The target is large ribosomal subunit protein eL30.

Target sequence: MVATKKTKKSLESINSRLQLVMKSGKYVLGYKQTLKMIRHGKVKLVILANNCPALRKSEVEYYAMLAKTGVHHYSGNNIELGTACGKYYRVCTLAIIDPGDSDIIRNMPEQTGEK

Starting nanobody, numbered sequentially along the chain: QVQLQESGGGLVQAGGSLRLSCAASGRTSDVKTMGWFRQAPGKEREFVAAVYVSDGRAYYADSVKGRFTISRDNAKNTVFLQMNSLKPEDTAVYYCAGEDDDDGGTDPEDYDYWGKGTQVTVSS

Backbone model:
Amino acid sequence: MVATKKTKKSLESINSRLQLVMKSGKYVLGYKQTLKMIRHGKVKLVILANNCPALRKSEVEYYAMLAKTGVHHYSGNNIELGTACGKYYRVCTLAIIDPGDSDIIRNMPEQTGEK
Amino acid sequence: QVQLQESGGGLVQAGGSLRLSCAASGRTSDVKTMGWFRQAPGKEREFVAAVYVSDGRAYYADSVKGRFTISRDNAKNTVFLQMNSLKPEDTAVYYCAGEDDDDGGTDPEDYDYWGKGTQVTVSS
Repeated sequence: MVATKKTKKSLESINSRLQLVMKSGKYVLGYKQTLKMIRHGKVKLVILANNCPALRKSEVEYYAMLAKTGVHHYSGNNIELGTACGKYYRVCTLAIIDPGDSDIIRNMPEQTGEK
Repeated sequence: QVQLQESGGGLVQAGGSLRLSCAASGRTSDVKTMGWFRQAPGKEREFVAAVYVSDGRAYYADSVKGRFTISRDNAKNTVFLQMNSLKPEDTAVYYCAGEDDDDGGTDPEDYDYWGKGTQVTVSS
């Protein structure tokens, strides 16, 4: 069976890009800090875990839309996203302010929706 | 409004144990994460441990992992910090903190509610 579908590569790729942001860039983690930074117009990309509470997800998406900030819906849950950020706690919502050395913005998730 | 009250601080010898308590009162249904921070003289307030109200999972600063255990009594809106194998560098004022966000965090600015603190002194 050769199901030539792209398997996983995009999740592994975003995790590596996130780790580089954590090492070389500027970011905030968590719902409150993310909303604060969106309102100040400093956010380049928002990332939401797949189990973000619906009300909070909708609120973040709304403010990101007003600020014309891209939103990526991470395919993992808040535990997996926390691990991807190199943290021992849950991360449901995060904002990238400066990607540093990471090409995560050039390969913005909505533009790179891997086939 | 949420009020947090710590108790259980004191003087203890190195290698000893101490159990801190934090009772929450007021609009406690708004609290989604409860935890502990500490501040030694001349230093910034630093994260110690926290627990999620929703499922009781906990997370810890590396410096206390394996020695401290945070737990919660949902019926009494009380959080406990069991501190074992205490070291002189654990000496600090310990603050109970709470937030209405279940997104986790270790930054004091993410926490909305604070107790007045309880002193823990570990002598060598």

The structures and binding effects described here are all computed, and none has been measured.

The first variant combines Y52→E, R57→G and D103→N, and is predicted to bind far more weakly than the baseline, the best design so far, which at this point is the starting nanobody. In the baseline, the binder's Y52 lies against target R90 and hydrogen-bonds to its backbone, while R57 places a like charge near the same arginine. The binder's D103 rests against target G30 and C92 and hydrogen-bonds to the backbone of Y31 and C92. The variant has no reliably modelled position on the target. Losing the ring at 52 or the carboxylate at 103 could be responsible, but the three effects cannot be separated.

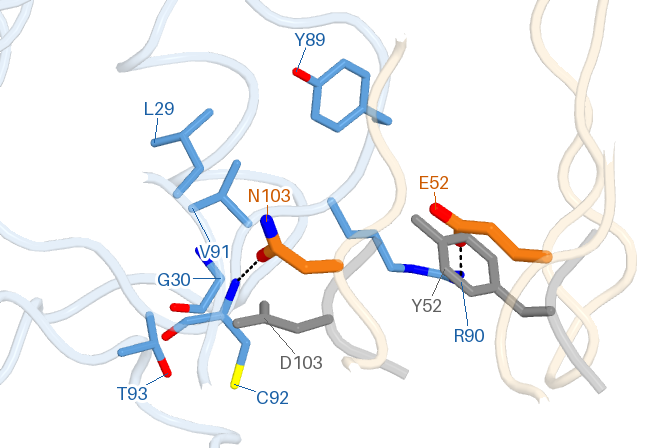
Binder replacements D103→N and Y52→E near target G30, R90 and C92, with old side chains in gray, new ones in orange and target residues in blue. These views use one predicted model apiece and draw its polar contacts as dashes; the text follows the consensus of the predictions, so the two can differ.

With Y59→T alone, predicted affinity falls sharply. The binder's Y59, in CDR2, lies against the target loop residues Y88 and Y89, and with threonine there the complex cannot be modelled with confidence. A short, branched side chain probably cannot cover these two rings as tyrosine does.

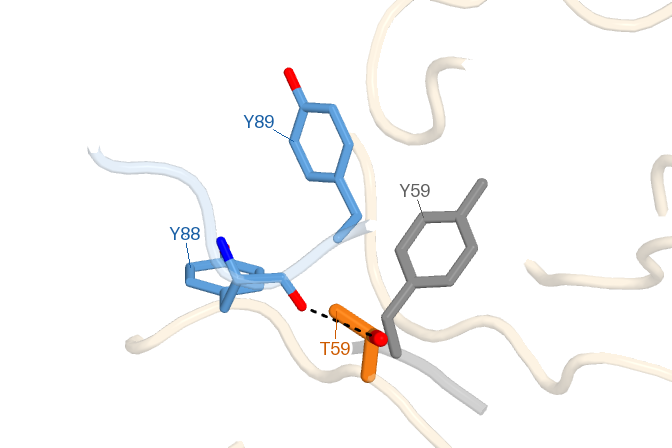
Binder replacement Y59→T beside target Y88 and Y89.

The replacement D100→N, in CDR3, is predicted to be harmless but brings no gain. The aspartate forms a salt bridge with target K32, whereas the neutral asparagine only grazes K32 and R56. Meanwhile the binder's D102 gains a salt bridge with target R90, which may offset the loss. The baseline stays as it is.

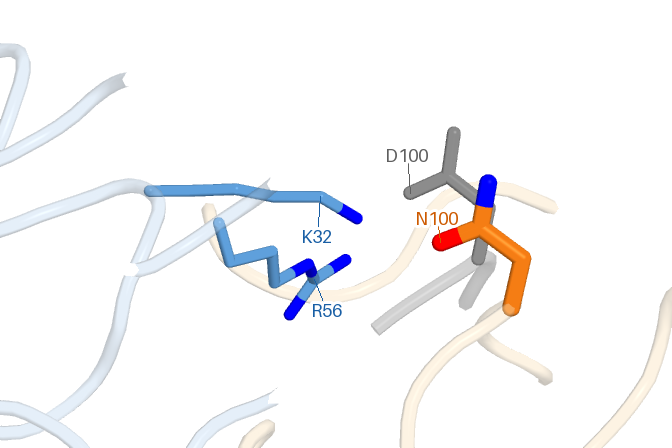
Binder replacement D100→N near target K32 and R56.

Pairing Y52→F with G105→K is predicted to impair binding severely, and no dependable arrangement of the complex emerges. Phenylalanine keeps the ring at binder position 52 but lacks the hydroxyl that can bond to the backbone of target R90. Lysine puts a long, positive side chain where glycine only brushed target Y89, on a surface already rich in positive charge. Either change could be costly.

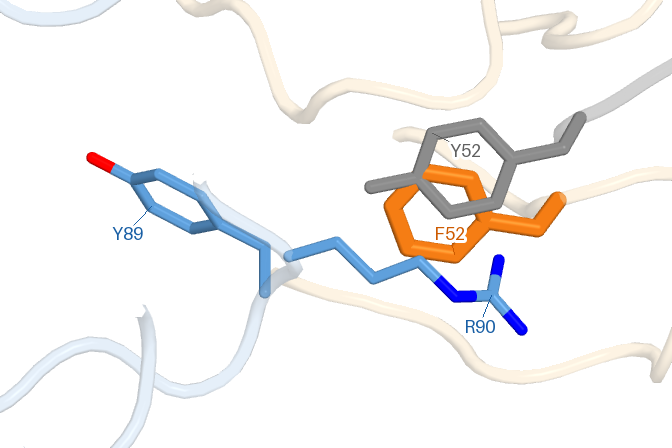
Binder replacement Y52→F beside target Y89 and R90.

A variant carrying Y52→F and T106→I is predicted to bind more weakly. The binder's T106 normally sits against target Y89, but the variant's placement is too uncertain to show what isoleucine does there. The missing hydroxyl at 52 is shared with the previous variant, which makes it a reasonable suspect, though not an isolated cause.

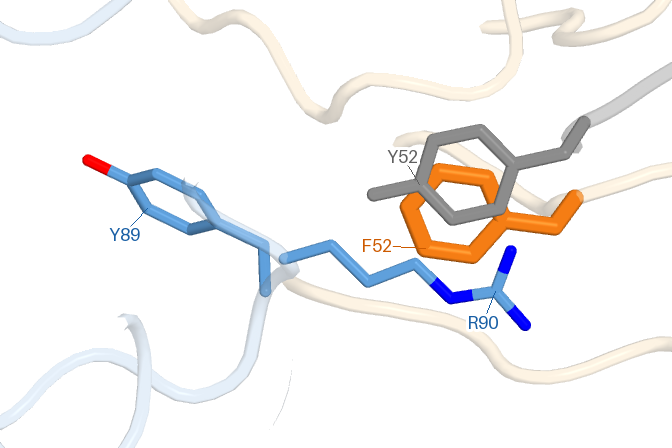
Binder replacement Y52→F, with target Y89 and R90.

Together, Y59→M and D100→W are predicted to be harmful. Methionine offers a flexible chain in place of the flat ring that meets target Y88 and Y89, and tryptophan puts bulk in place of the salt bridge to target K32. The new contacts cannot be modelled reliably. Since asparagine is tolerated at binder position 100, the lost ring at 59 or the size of tryptophan seems a likelier cause than the lost charge. The starting design remains the baseline.

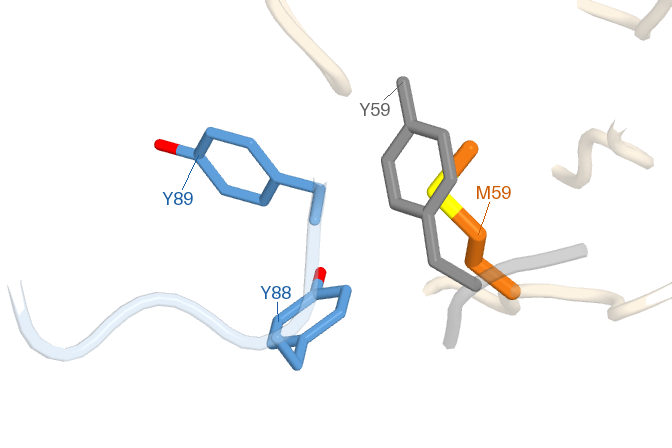
Binder replacement Y59→M beside target Y88 and Y89.

The combination of R57→V and G105→P is predicted to boost binding. Valine removes the binder's positive charge near target R90 and touches that residue only lightly. At 105, slight contact with target Y89 gives way to slight contact with L29 and G30. Relief of repulsion and a CDR3 stiffened by proline are both plausible explanations, and the gain comes even though the binder's D100 loses its salt bridge with target K32. Both replacements enter the baseline.

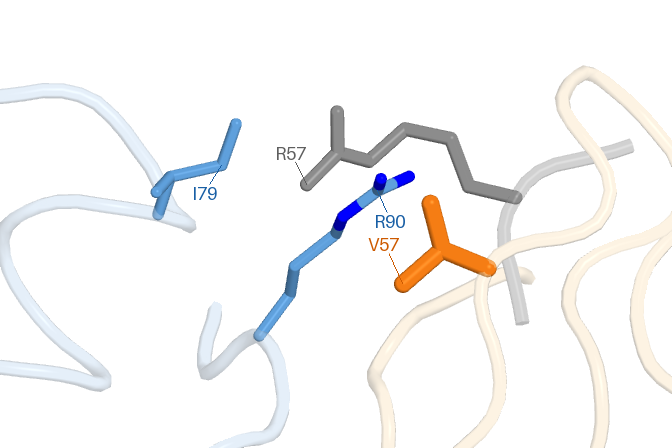
Binder replacement R57→V near target I79 and R90.

Predicted affinity is essentially unchanged by D110→I. Both residues make a backbone hydrogen bond with target K32, and isoleucine also nestles against K32 and Q33 in the target helix. A bond made through the backbone can survive a change of side chain, which may explain the tolerance. The added contact brings no evident benefit, and the baseline keeps its aspartate.

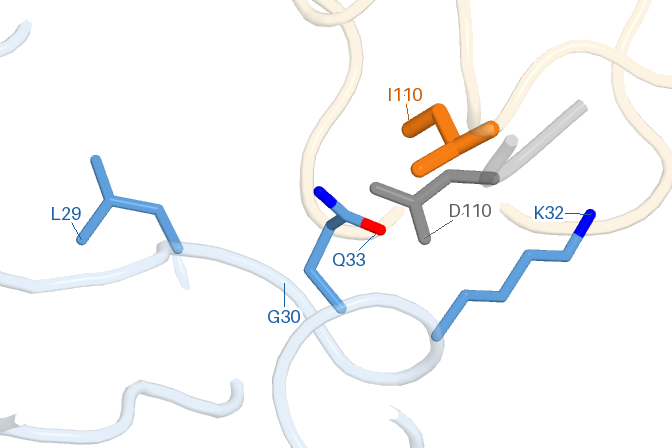
Binder replacement D110→I near target L29, G30, K32 and Q33.

Introducing Y52→W with D107→N is predicted to diminish binding. Tryptophan still lies against target R90 but loses tyrosine's hydrogen bond to its backbone. Likewise, asparagine at binder position 107 touches target Q33 without the hydrogen bond that aspartate made. The binder's D100 regains its salt bridge with target K32, apparently too little to compensate for the two lost bonds. Neither replacement is kept.

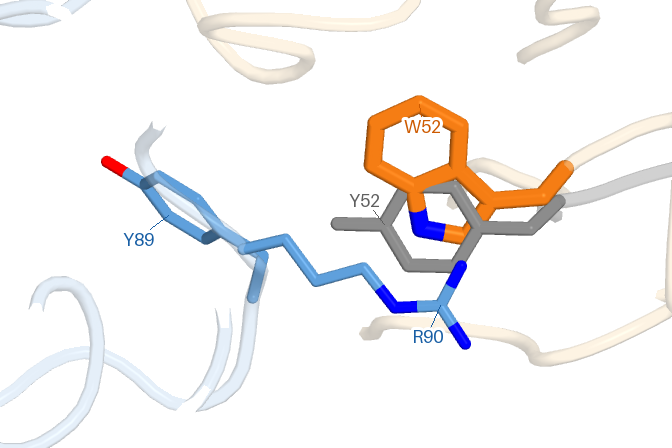
Binder replacement Y52→W beside target Y89 and R90.

When E99→R accompanies D110→I, the design is predicted to bind more tightly. The contacts do not explain why. Binder position 99 has no persistent contact with the target before or after, 110 loses its backbone bond to target K32, and the binder's E109 loses a salt bridge with target K36. Because D110→I alone made no difference, arginine probably contributes, alone or with isoleucine, perhaps by influencing the shape of CDR3. The pair is carried forward.

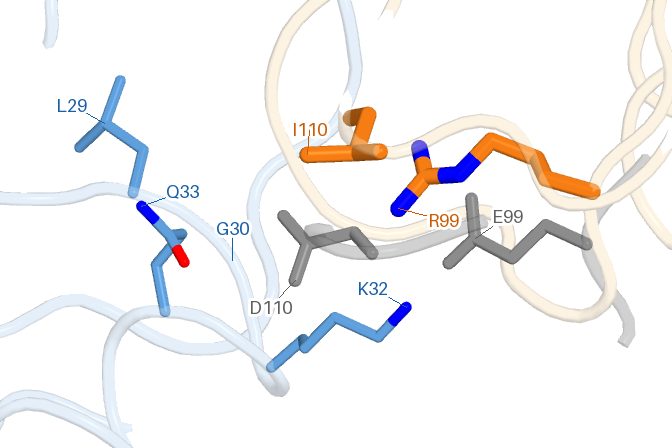
Binder replacements D110→I and E99→R, with target L29, G30, K32 and Q33.

Predicted affinity falls steeply with D55→E and G104→Y, and the binder can no longer be placed with confidence. In the baseline, its D55 forms a salt bridge with target R90, and its G104 bonds to the same residue backbone to backbone. Glutamate keeps the charge but extends its reach, while tyrosine adds a large ring where the two main chains meet. Crowding at 104 is plausible, although a disturbed salt bridge cannot be excluded.

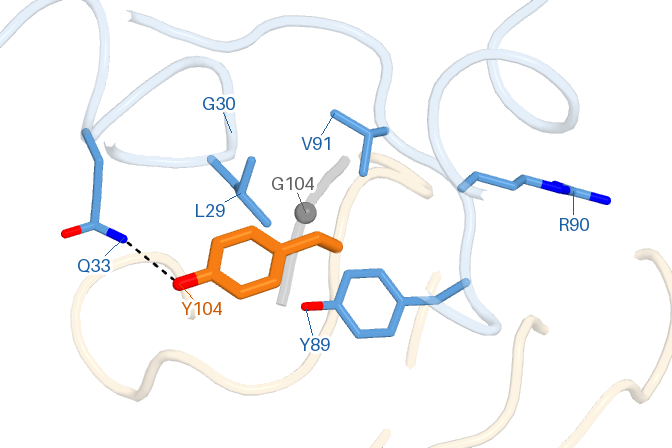
Binder replacement G104→Y near target L29, G30, Y89 and R90.

On the current baseline, D100→N is again predicted to be harmless, with no advantage. Neither aspartate nor asparagine at this binder position holds a lasting contact with the target, so there is apparently little to lose. The baseline is unchanged.

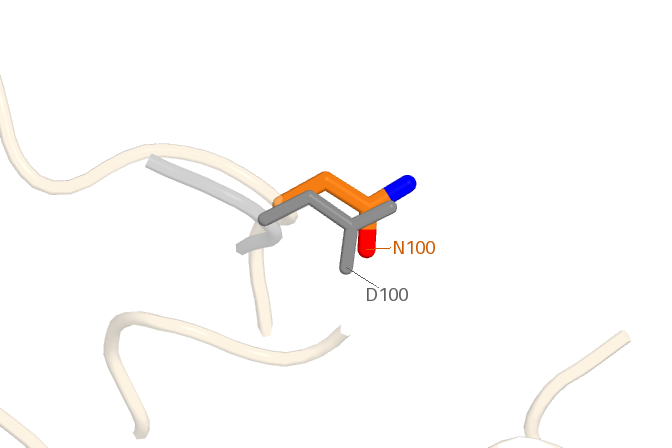
Binder replacement D100→N, with no target residue close enough to be drawn.

The pair G104→Q and T106→D is predicted to be very harmful. Glutamine lies against target L29 and Y89 but gives up glycine's backbone bond with R90, and aspartate retains only a trace of threonine's contact with Y89. The binder's I110 gains contact with target Q33, but its Y52 loses the bond to the R90 backbone, and its D103 loses both contact with target G30 and the bond to the Y31 backbone. These wider losses suggest that the loop is displaced, whether by a side chain at 104 or by a charge beside the Y89 ring. The variant is set aside.

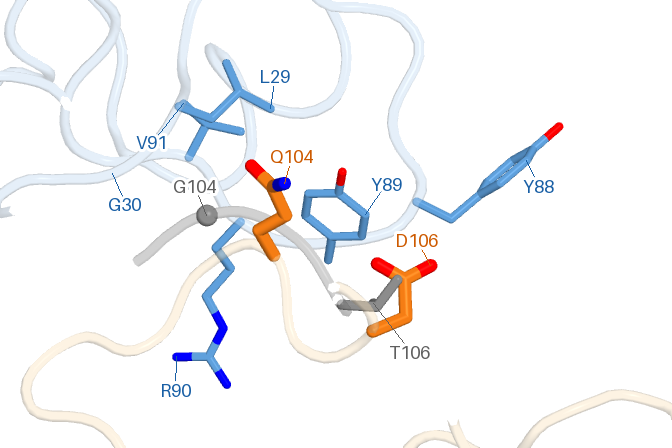
Binder replacements G104→Q and T106→D near target L29, Y88, Y89 and R90.

A variant with the binder replacements K32→D, R99→S and P105→G is predicted to impair binding. The binder's own position 32, in CDR1, has no stable target contact in either form, and serine at 99 just reaches target K32. Proline at 105, which in this baseline rests against target L29 and Y89, becomes a glycine that only skims Y89. The binder's D103 also loses its contact with target G30 and its hydrogen bonds to T93. New links from binder D107 to target Q33 and from binder E109 to target K36 do not appear to compensate. The result fits a supporting role for proline or arginine without isolating either, and the baseline retains both.

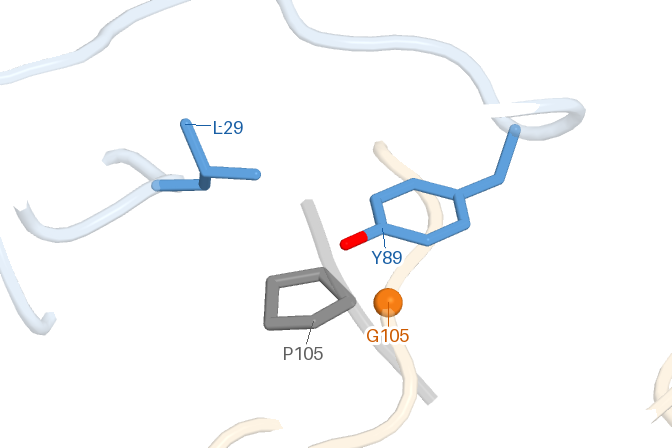
Binder replacement P105→G beside target L29 and Y89.

Combining D100→N, T106→F and Y111→F is predicted to improve binding. Phenylalanine at 106 lies against both target Y88 and Y89, where threonine reached only Y89. The binder's Y59 gives up contact with Y89 and gains a hydrogen bond to the Y88 backbone. Asparagine at 100 now hydrogen-bonds to target R56, while position 111 remains without lasting contact. The binder's D101 gains contact with R56, and its D103 trades a salt bridge with R56 for contact with target T93. As D100→N alone was neutral, the broader aromatic contact at 106 is an attractive explanation, but it is not tested separately. All three replacements join the baseline.

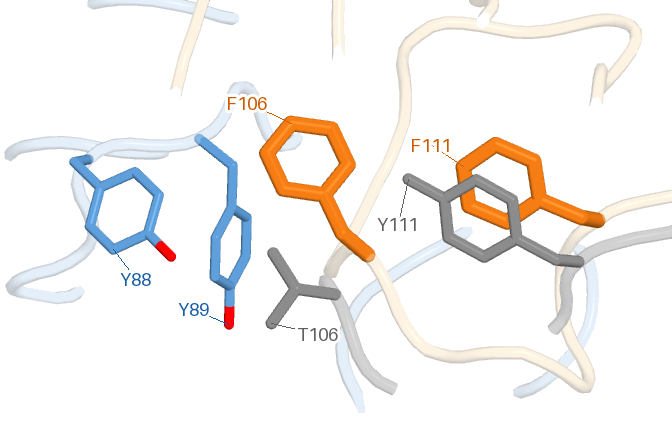
Binder replacements T106→F and Y111→F, with target Y88 and Y89.

The single replacement D102→Q is predicted to be helpful. The binder's aspartate only brushes target N78 and R90, whereas glutamine makes a backbone hydrogen bond with N78 and a hydrogen bond to R90. A longer, neutral amide seems to fit here better than a short acid, even beside an arginine. This variant becomes the baseline.

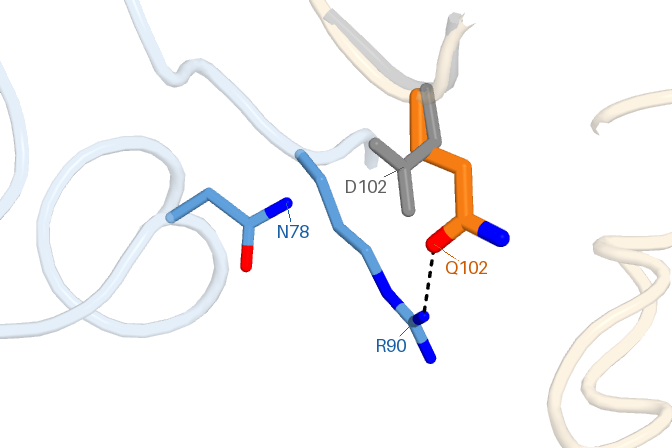
Binder replacement D102→Q near target N78 and R90.

The best design carries R57→V, E99→R, D100→N, D102→Q, G105→P, T106→F, D110→I and Y111→F. It is predicted to bind far more tightly than the starting nanobody, and its interface is modelled with confidence.

Final sequence: QVQLQESGGGLVQAGGSLRLSCAASGRTSDVKTMGWFRQAPGKEREFVAAVYVSDGVAYYADSVKGRFTISRDNAKNTVFLQMNSLKPEDTAVYYCAGRNDQDGPFDPEIFDYWGKGTQVTVSS

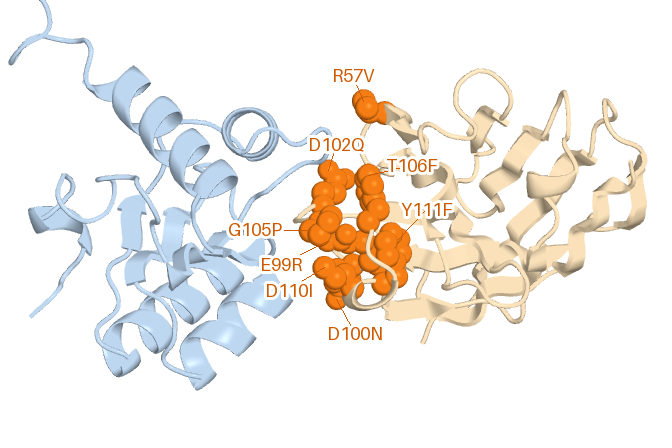
The whole final complex, with the target in pale blue, the binder in pale orange and side chains that differ from the start as orange spheres.

The predictions favor a binder that grips the target loop from Y88 to C92, with R90 at its center. Around R90, they favor tyrosine at binder position 52 for its ring and hydrogen bond, aspartate at 55 for a salt bridge, glutamine at 102 to span R90 and N78, and glycine at 104 to let the backbones meet. Target Y88 and Y89 appear to suit rings, supplied by binder Y59 and F106, with P105 resting against L29 and Y89. Binder D103 anchors CDR3 through hydrogen bonds to the backbone of target Y31, C92 and T93. Toward the edges, binder D101 and D112 pair with the positive charges of target R56 and K32, while positions 100 and 110 allow some substitution.

The predictions argue against shrinking the ring at binder position 59, and, less directly because these changes came in combinations, against replacing Y52 or G104, putting a charge at 105 or 106, or keeping a positive side chain at 57 near R90. Although the target surface is basic, the favored design has fewer acidic residues than the start, so negative charge seems most useful where it meets a specific partner.